A minibinder against an ArpU family regulator

An asparagine stands where a loop turns into a helix on the target, offering both its side-chain amide and its backbone for hydrogen bonds. The target is an ArpU family phage transcriptional regulator from Lactobacillus, possibly a single domain of it, and the binder has 88 residues. All structures and outcomes here are computed, and none has been checked by experiment.

Target sequence: MSDKTVMDAKTFFKTYFDRLIRISGYSFADLMPTNINNLQLRDNGYSNEIKQAERVIHCVAKAINDSKSEPRKPYKAILTGVYLKNELNWEVRNEIGYSNTRYYVLKKQALEEFAERFNYYAVQEGISSLIELS

Starting binder sequence: MTAKRRLIVKETLKMDKEYEELMAMGLSEEEEVKRVRELVAKVMEAVKDGLTEKDKASVLDQIGDVLGPNQVLYDAGIEVAKEYIKQQ

Here is the predicted structure of the unmutated complex.
């Protein structure tokens, strides 16, 4: 029986995410909301490790795609900018037009929403026993 | 990810945990500033050798990501990190 991984979303993006992208063979661009309809499992002949990485990556893409994108809650812009486009926080902050402190409050909220949505999709993708985000 | 970038991630994650513990202690702002300066200095001592321009931007960004919700602590911590970078 494998141990379940439990971690906060920020730590996940800094550690597991980069490795899972490499294992799965996706690019960061593949996970952009604009590419969500192109996201498909490629599991013929792949190892269980690769298939699991794909399912986790699909959960990331779906959770980001479902993130709020409103003038006062620009969570999707924050998550895509920082974690998919690999922009620096000050670059994203300038693009969405917030003060430094307000930006980091919004980023925390974006990551909290992301974790909830990720866990929802993790159940649907059958990988909730492997990883849970907070 | 390069070995240097992995080190930066490792040290800033460690700093993040220590910062959370620090903020739970209920210290005065003056003490928090002193402790944040020490935490950032510890990160910079661990990573300072051989920083590319991209690494410099990355370490500043990741330190800022830890401290950003508090402008006073952010400014203090970034000041320390920039002093280390300037000595390159």
């Amino acid at each position: 029986m494998s141990d379940k991984t439990v971690m906060d979303a920020k730590t996940f993006f800094k550690t597991y995410f980069d490795r899972l992208i490499r294992i799965s063979g996706y690019s960061f661009a593949d996970l952009m909301p604009t590419n969500i309809n192109n996201l498909q499992l490629r599991d013929n002949g792949y190892s269980n490790e690769i298939k699991q990485a794909e399912r986790v990556i699909h959960c990331v893409a779906k959770a980001i795609n479902d993130s709020k994108s409103e003038p006062r809650k620009p969570y999707k812009a924050i998550l895509t900018g920082v974690y998919l486009k690999n922009e620096l926080n000050w670059e994203v902050r300038n693009e969405i037009g917030y003060s430094n402190t307000r930006y980091y409050v919004l980023k925390k909220q974006a990551l909290e929403e992301f974790a909830e949505r990720f866990n929802y999709y993790a159940v649907q993708e059958g990988i909730s026993s492997l990883i849970e985000l907070s | 990810m390069t070995a240097k970038r992995r080190l930066i991630v490792k040290e800033t994650l460690k700093m993040d945990k220590e910062y959370e513990e620090l903020m739970a202690m209920g210290l005065s702002e003056e003490e928090e500033v002193k402790r944040v300066r020490e935490l950032v200095a510890k990160v910079m001592e661990a990573v300072k050798d051989g920083l590319t321009e991209k690494d410099k931007a990355s370490v500043l960004d990741q330190i800022g990501d830890v401290l950003g919700p508090n402008q006073v602590l952010y400014d203090a911590g970034i000041e320390v990190a920039k002093e280390y970078i300037k000595q390159q």

That asparagine is the target's N89. In the starting model, D61 on the binder's third helix hydrogen bonds to its side chain and backbone, and rests against the neighboring target residue L88. One turn along, binder D65 forms a salt bridge with target K107 and lies against Y104, as does the binder's loop residue P69. On the binder's first helix, V9 and L13 meet target K14, while D16 pairs with target K10. Binder Y74, on the fourth helix, contacts target N100.

The first design carries D61Y, and the predicted effect is strongly negative. The aspartate hydrogen bonds to target N89, but with tyrosine the calculation cannot place the binder reliably, so there are no new contacts to read. A large aromatic ring probably cannot reproduce the close polar fit of a short carboxylate. D61 stays.

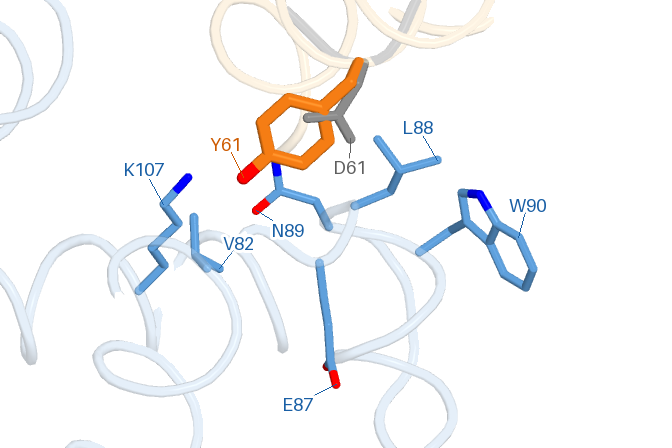
D61Y laid onto the earlier pose near target L88, N89, W90 and K107, with the old side chain gray, the new one orange and target residues blue. Throughout, dashed lines are the polar contacts of just the one model drawn; the text goes by what most predictions agree on, which may be fewer bonds.

Q62I, at the adjacent position on the third helix, is heavily disfavored by the calculation. Glutamine only grazes target K14, and isoleucine does the same, so the contacts do not explain the drop. One possibility is that a branched, nonpolar side chain is a poor neighbor for the lysine's charged tip.

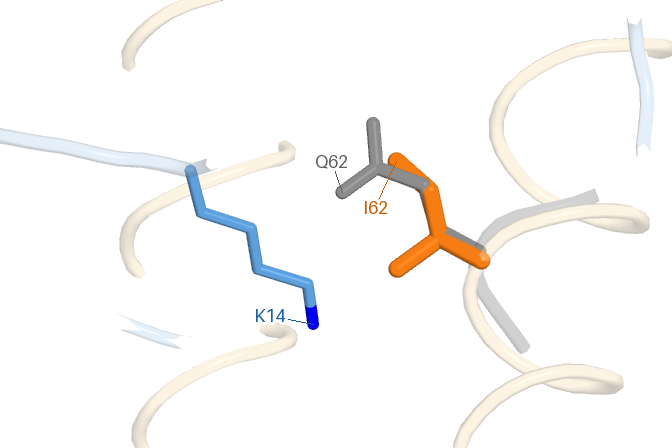
Q62I beside target K14.

With D61E, the binder is predicted to bind more weakly than the starting design. Glutamate keeps the charge, the contact with target L88 and the hydrogen bonds to N89. Elsewhere, binder Q62 settles against target K14 and binder D65 leaves target Y104. The extra methylene may require a small shift of the helix to keep those hydrogen bonds, which would make length matter even when the chemistry is conserved.

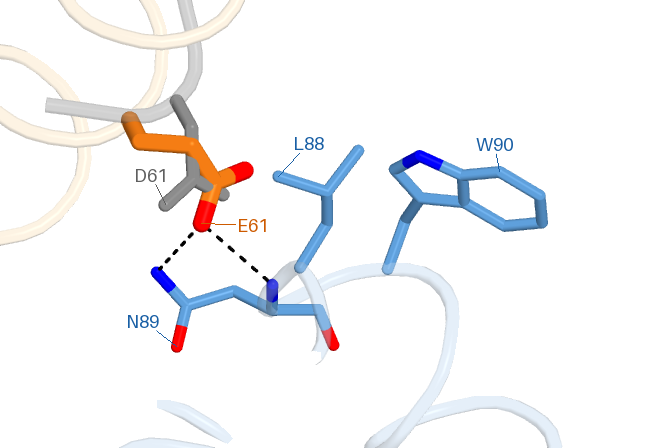
D61E with target L88, N89 and W90.

The next design, Q62N, is predicted to bind more tightly than the start. Where glutamine hardly reaches target K14, the shorter asparagine forms a hydrogen bond with it. The backbone of binder D65 also gains a hydrogen bond to target K10, although D65 loses its contact with Y104. The shorter amide seems better placed to accept a bond from the lysine. This becomes the best design so far, and N62 is carried forward.

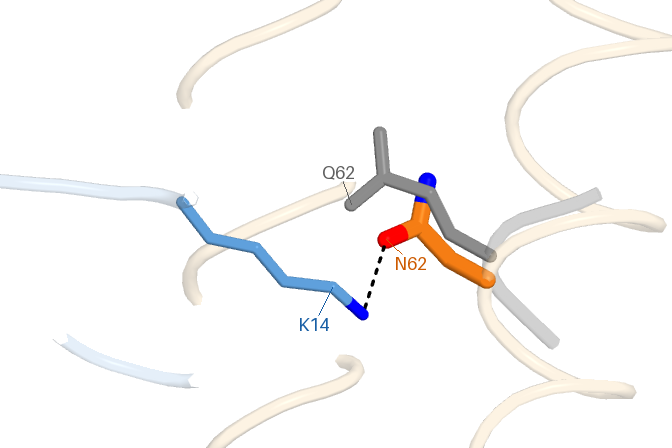
Q62N beside target K14.

P69E, in the loop between the binder's third and fourth helices, has a positive predicted effect on top of Q62N. Proline touches only target Y104, whereas glutamate lies along Y104, V105 and K108. Its longer side chain covers more of this target helix, and its negative charge plausibly suits the nearby lysine, although this model shows no salt bridge between them. The best design so far now holds both N62 and E69.

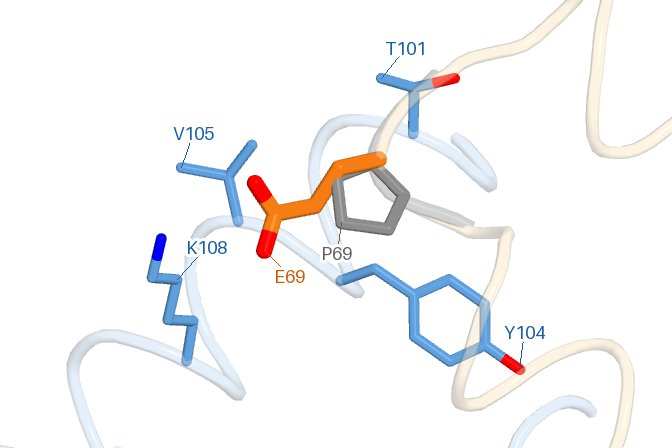
P69E with target T101, Y104, V105 and K108.

D61G is predicted to bind much more weakly than that design. Without a side chain, position 61 loses its hydrogen bonds to target N89 and its contact with L88, and only brushes N89 and Y104. In the binder, A57 comes to rest on target L88 and E69 gains a salt bridge with K108, while E69 leaves Y104 and the D65 backbone lets go of K10. The new contacts apparently cannot replace the bonds to N89, and glycine may also loosen the helix.

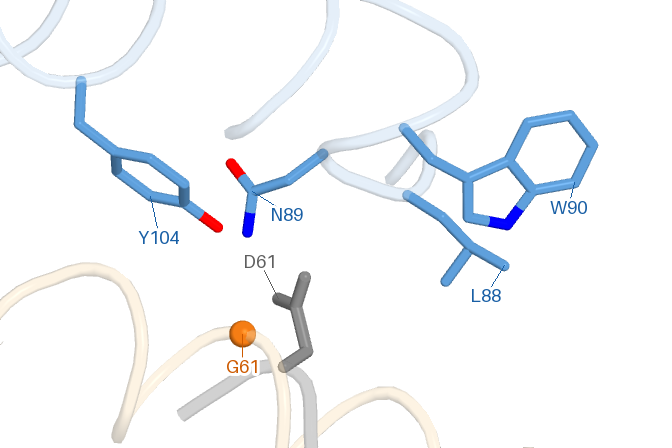
D61G with target L88, N89, W90 and Y104.

For A57P, the predicted effect is neutral. Alanine at this position on the third helix makes only glancing contact with target L88, and so does proline. Proline often disrupts helices, but the calculation registers no clear cost here, perhaps because the position lies at the edge of the interface. A57 is retained.

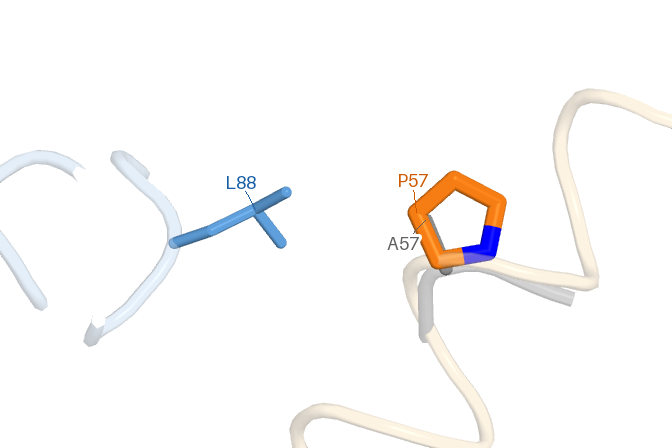
A57P beside target L88.

D61N leaves predicted binding about where it is in the best design so far. Asparagine keeps the contact with target L88 and the hydrogen bonds to the side chain and backbone of N89, and adds a bond to N89 from its own backbone. Binder D65 also bonds to N89, and A57 leans on L88. Since a neutral amide of the same size serves about as well as aspartate, shape and hydrogen bonding appear to matter more here than charge. The added contacts bring no clear gain, and D61 is kept.

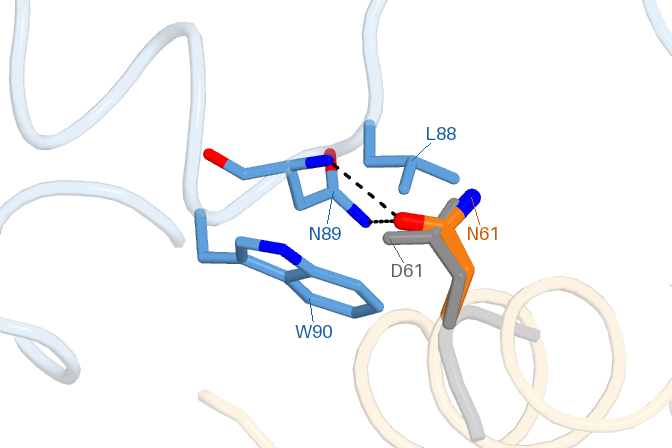
D61N with target L88, N89 and W90.

The calculation strongly disfavors D65S. In the best design so far, this aspartate on the third helix forms salt bridges with target K14 and K107, and its backbone hydrogen bonds to K10. Serine keeps only a hydrogen bond to K107. The likely reason for the loss is that a small, neutral hydroxyl cannot hold together lysines from separate target helices as the carboxylate does.

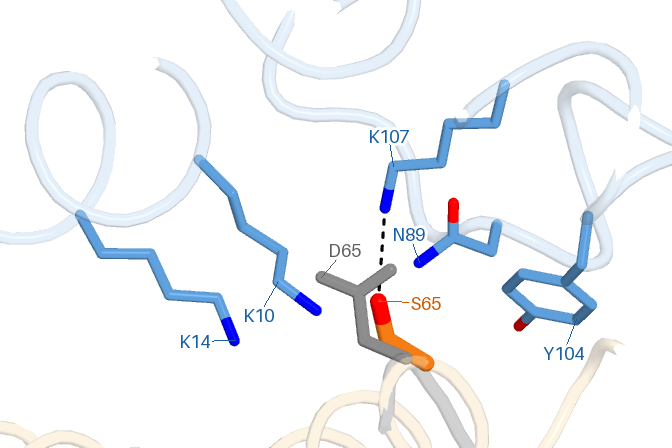
D65S among target K10, K14, N89, Y104 and K107.

D61L has a large negative predicted effect. The aspartate's bonds to target N89 give way to a model too uncertain to interpret. Leucine has roughly the branched shape of aspartate and asparagine, but its side chain cannot form hydrogen bonds. This suggests that shape alone is insufficient, and that a hydrophobic neighbor for target L88 is no substitute for a polar partner for N89.

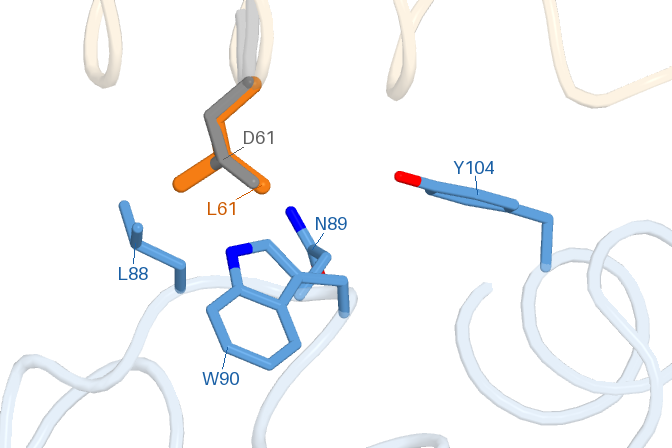
D61L laid onto the earlier pose near target L88, N89, W90 and Y104.

The design with D61S is predicted to bind far more weakly than the best design so far. Serine still hydrogen bonds to target N89, through its side chain and its own backbone, but it loses the bond to the N89 backbone and the contact with L88. Binder D65 gains a bond to N89 and loses its backbone bond to K10, while E69 pairs with target K108. Polarity alone does not seem to be enough, and serine is probably too short to do all that aspartate does.

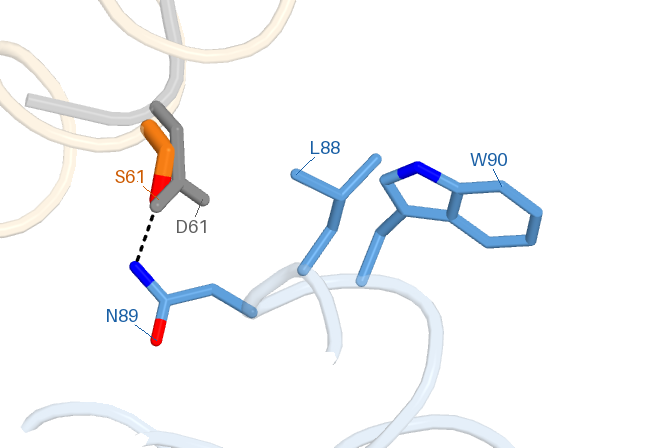
D61S with target L88, N89 and W90.

G64F is disfavored by a wide margin in the calculation. The glycine, on the third helix, scarcely meets target Y104, while phenylalanine lies against it. Aromatic packing often helps, so the contact alone does not account for the result. The ring may take up room that the helix needs to bring binder D61 and D65 close to the target. G64 stays.

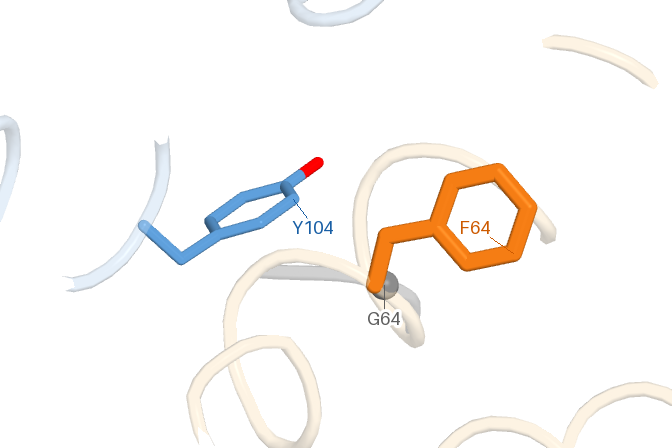
G64F beside target Y104.

On the binder's first helix, V9Y has a negative predicted effect. Valine and tyrosine both rest against target K14. With tyrosine, binder L13 also contacts K14, and binder R6 sits close to target R22. Repulsion between those arginines could contribute to the loss, while the larger ring finds no new partner to offset it.

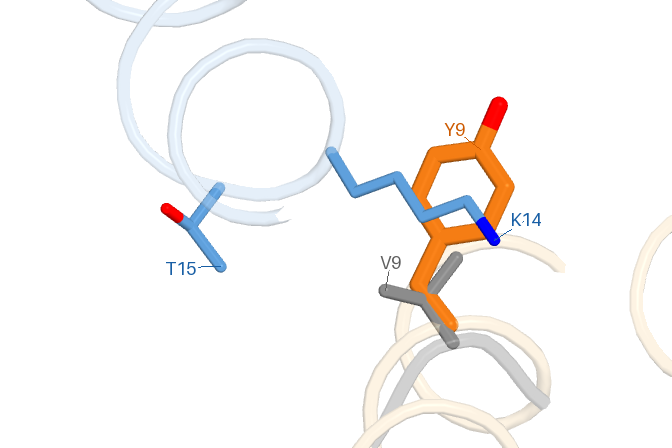
V9Y with target K14 and T15.

With D65R, predicted binding is much weaker. The aspartate bridges target K14 and K107, whereas the arginine variant yields no dependable arrangement of the complex. The substitution would put a long, positively charged side chain among lysines, so repulsion and crowding are both plausible. Together with the serine result, it points to a need for negative charge at position 65.

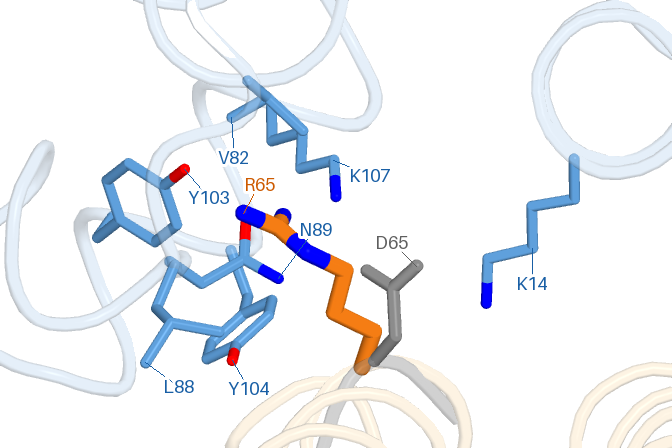
D65R laid onto the earlier pose near target K14, L88, N89, Y104 and K107.

V9I is neither favored nor disfavored by the calculation. Valine rests on target K14, and isoleucine touches it more lightly, with no clear consequence. Set beside the tyrosine result, this suggests that position 9 accepts a modest aliphatic side chain more readily than a bulky aromatic one. V9 remains.

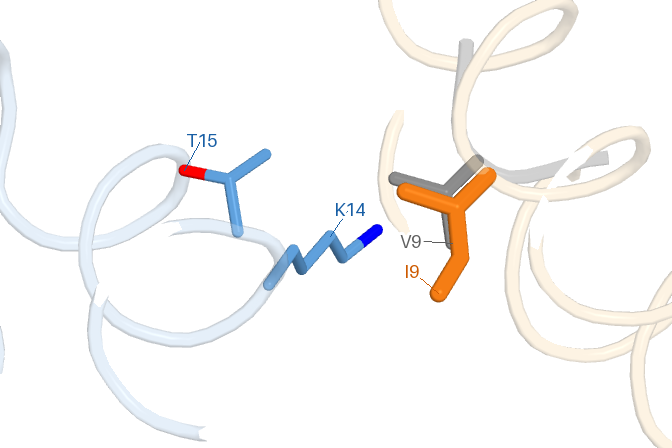
V9I with target K14 and T15.

N62M is predicted to bind more weakly than the best design so far. Asparagine's hydrogen bond to target K14 is replaced by a faint contact from methionine, and binder D65 loses its salt bridge with that lysine. N62 may therefore help to hold K14 where D65 can reach it. That reading fits glutamine and isoleucine too, since neither bonds to K14 and both fare less well than asparagine.

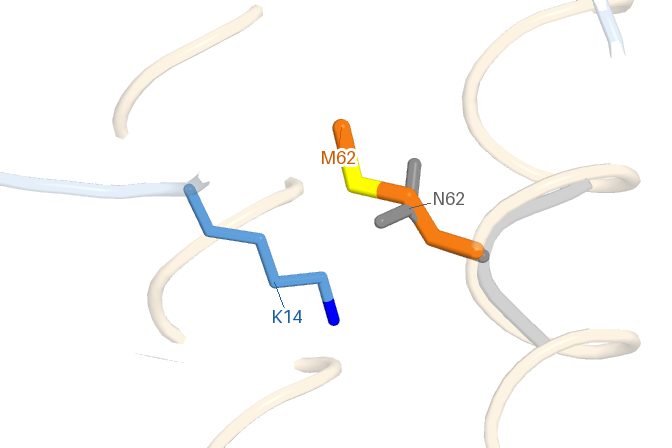
N62M beside target K14.

The best design overall combines Q62N and P69E. It is predicted to bind much more tightly than the start, and its interface is modelled with confidence.

Final binder sequence: MTAKRRLIVKETLKMDKEYEELMAMGLSEEEEVKRVRELVAKVMEAVKDGLTEKDKASVLDNIGDVLGENQVLYDAGIEVAKEYIKQQ

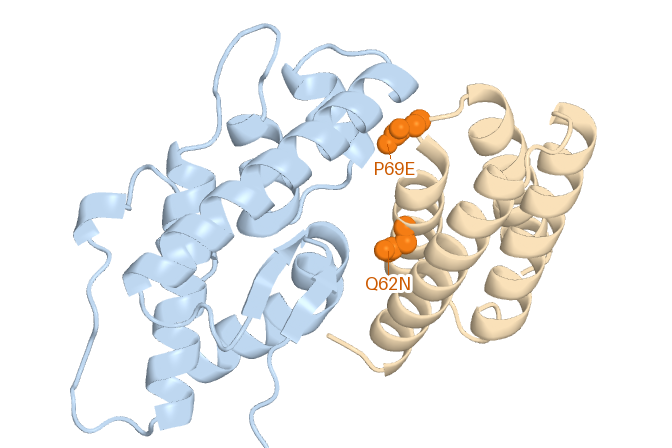
The final complex, with the target pale blue, the binder pale orange and the substituted side chains N62 and E69 as orange spheres.

Against this target, the predictions favor short polar side chains along the binder's third helix. Position 61 needs aspartate or asparagine, sized to rest against target L88 and bond to both the side chain and backbone of N89. Position 65 does best with aspartate, between target K14 and K107, and position 62 with asparagine, bonded to K14. In the following loop, glutamate is favored over proline at 69, where it lies along target Y104, V105 and K108.

Around these positions, binder V9 meets target K14, and isoleucine serves about as well. The final model also has binder L13 on target T11, D16 paired with K10, Q71 bonded to T101 and Y74 against N100, though no substitution tests them. The predictions argue against longer, smaller or hydrophobic residues at 61, nonpolar residues at 62, removing or reversing the charge at 65, and bulky aromatic rings at 9 and 64.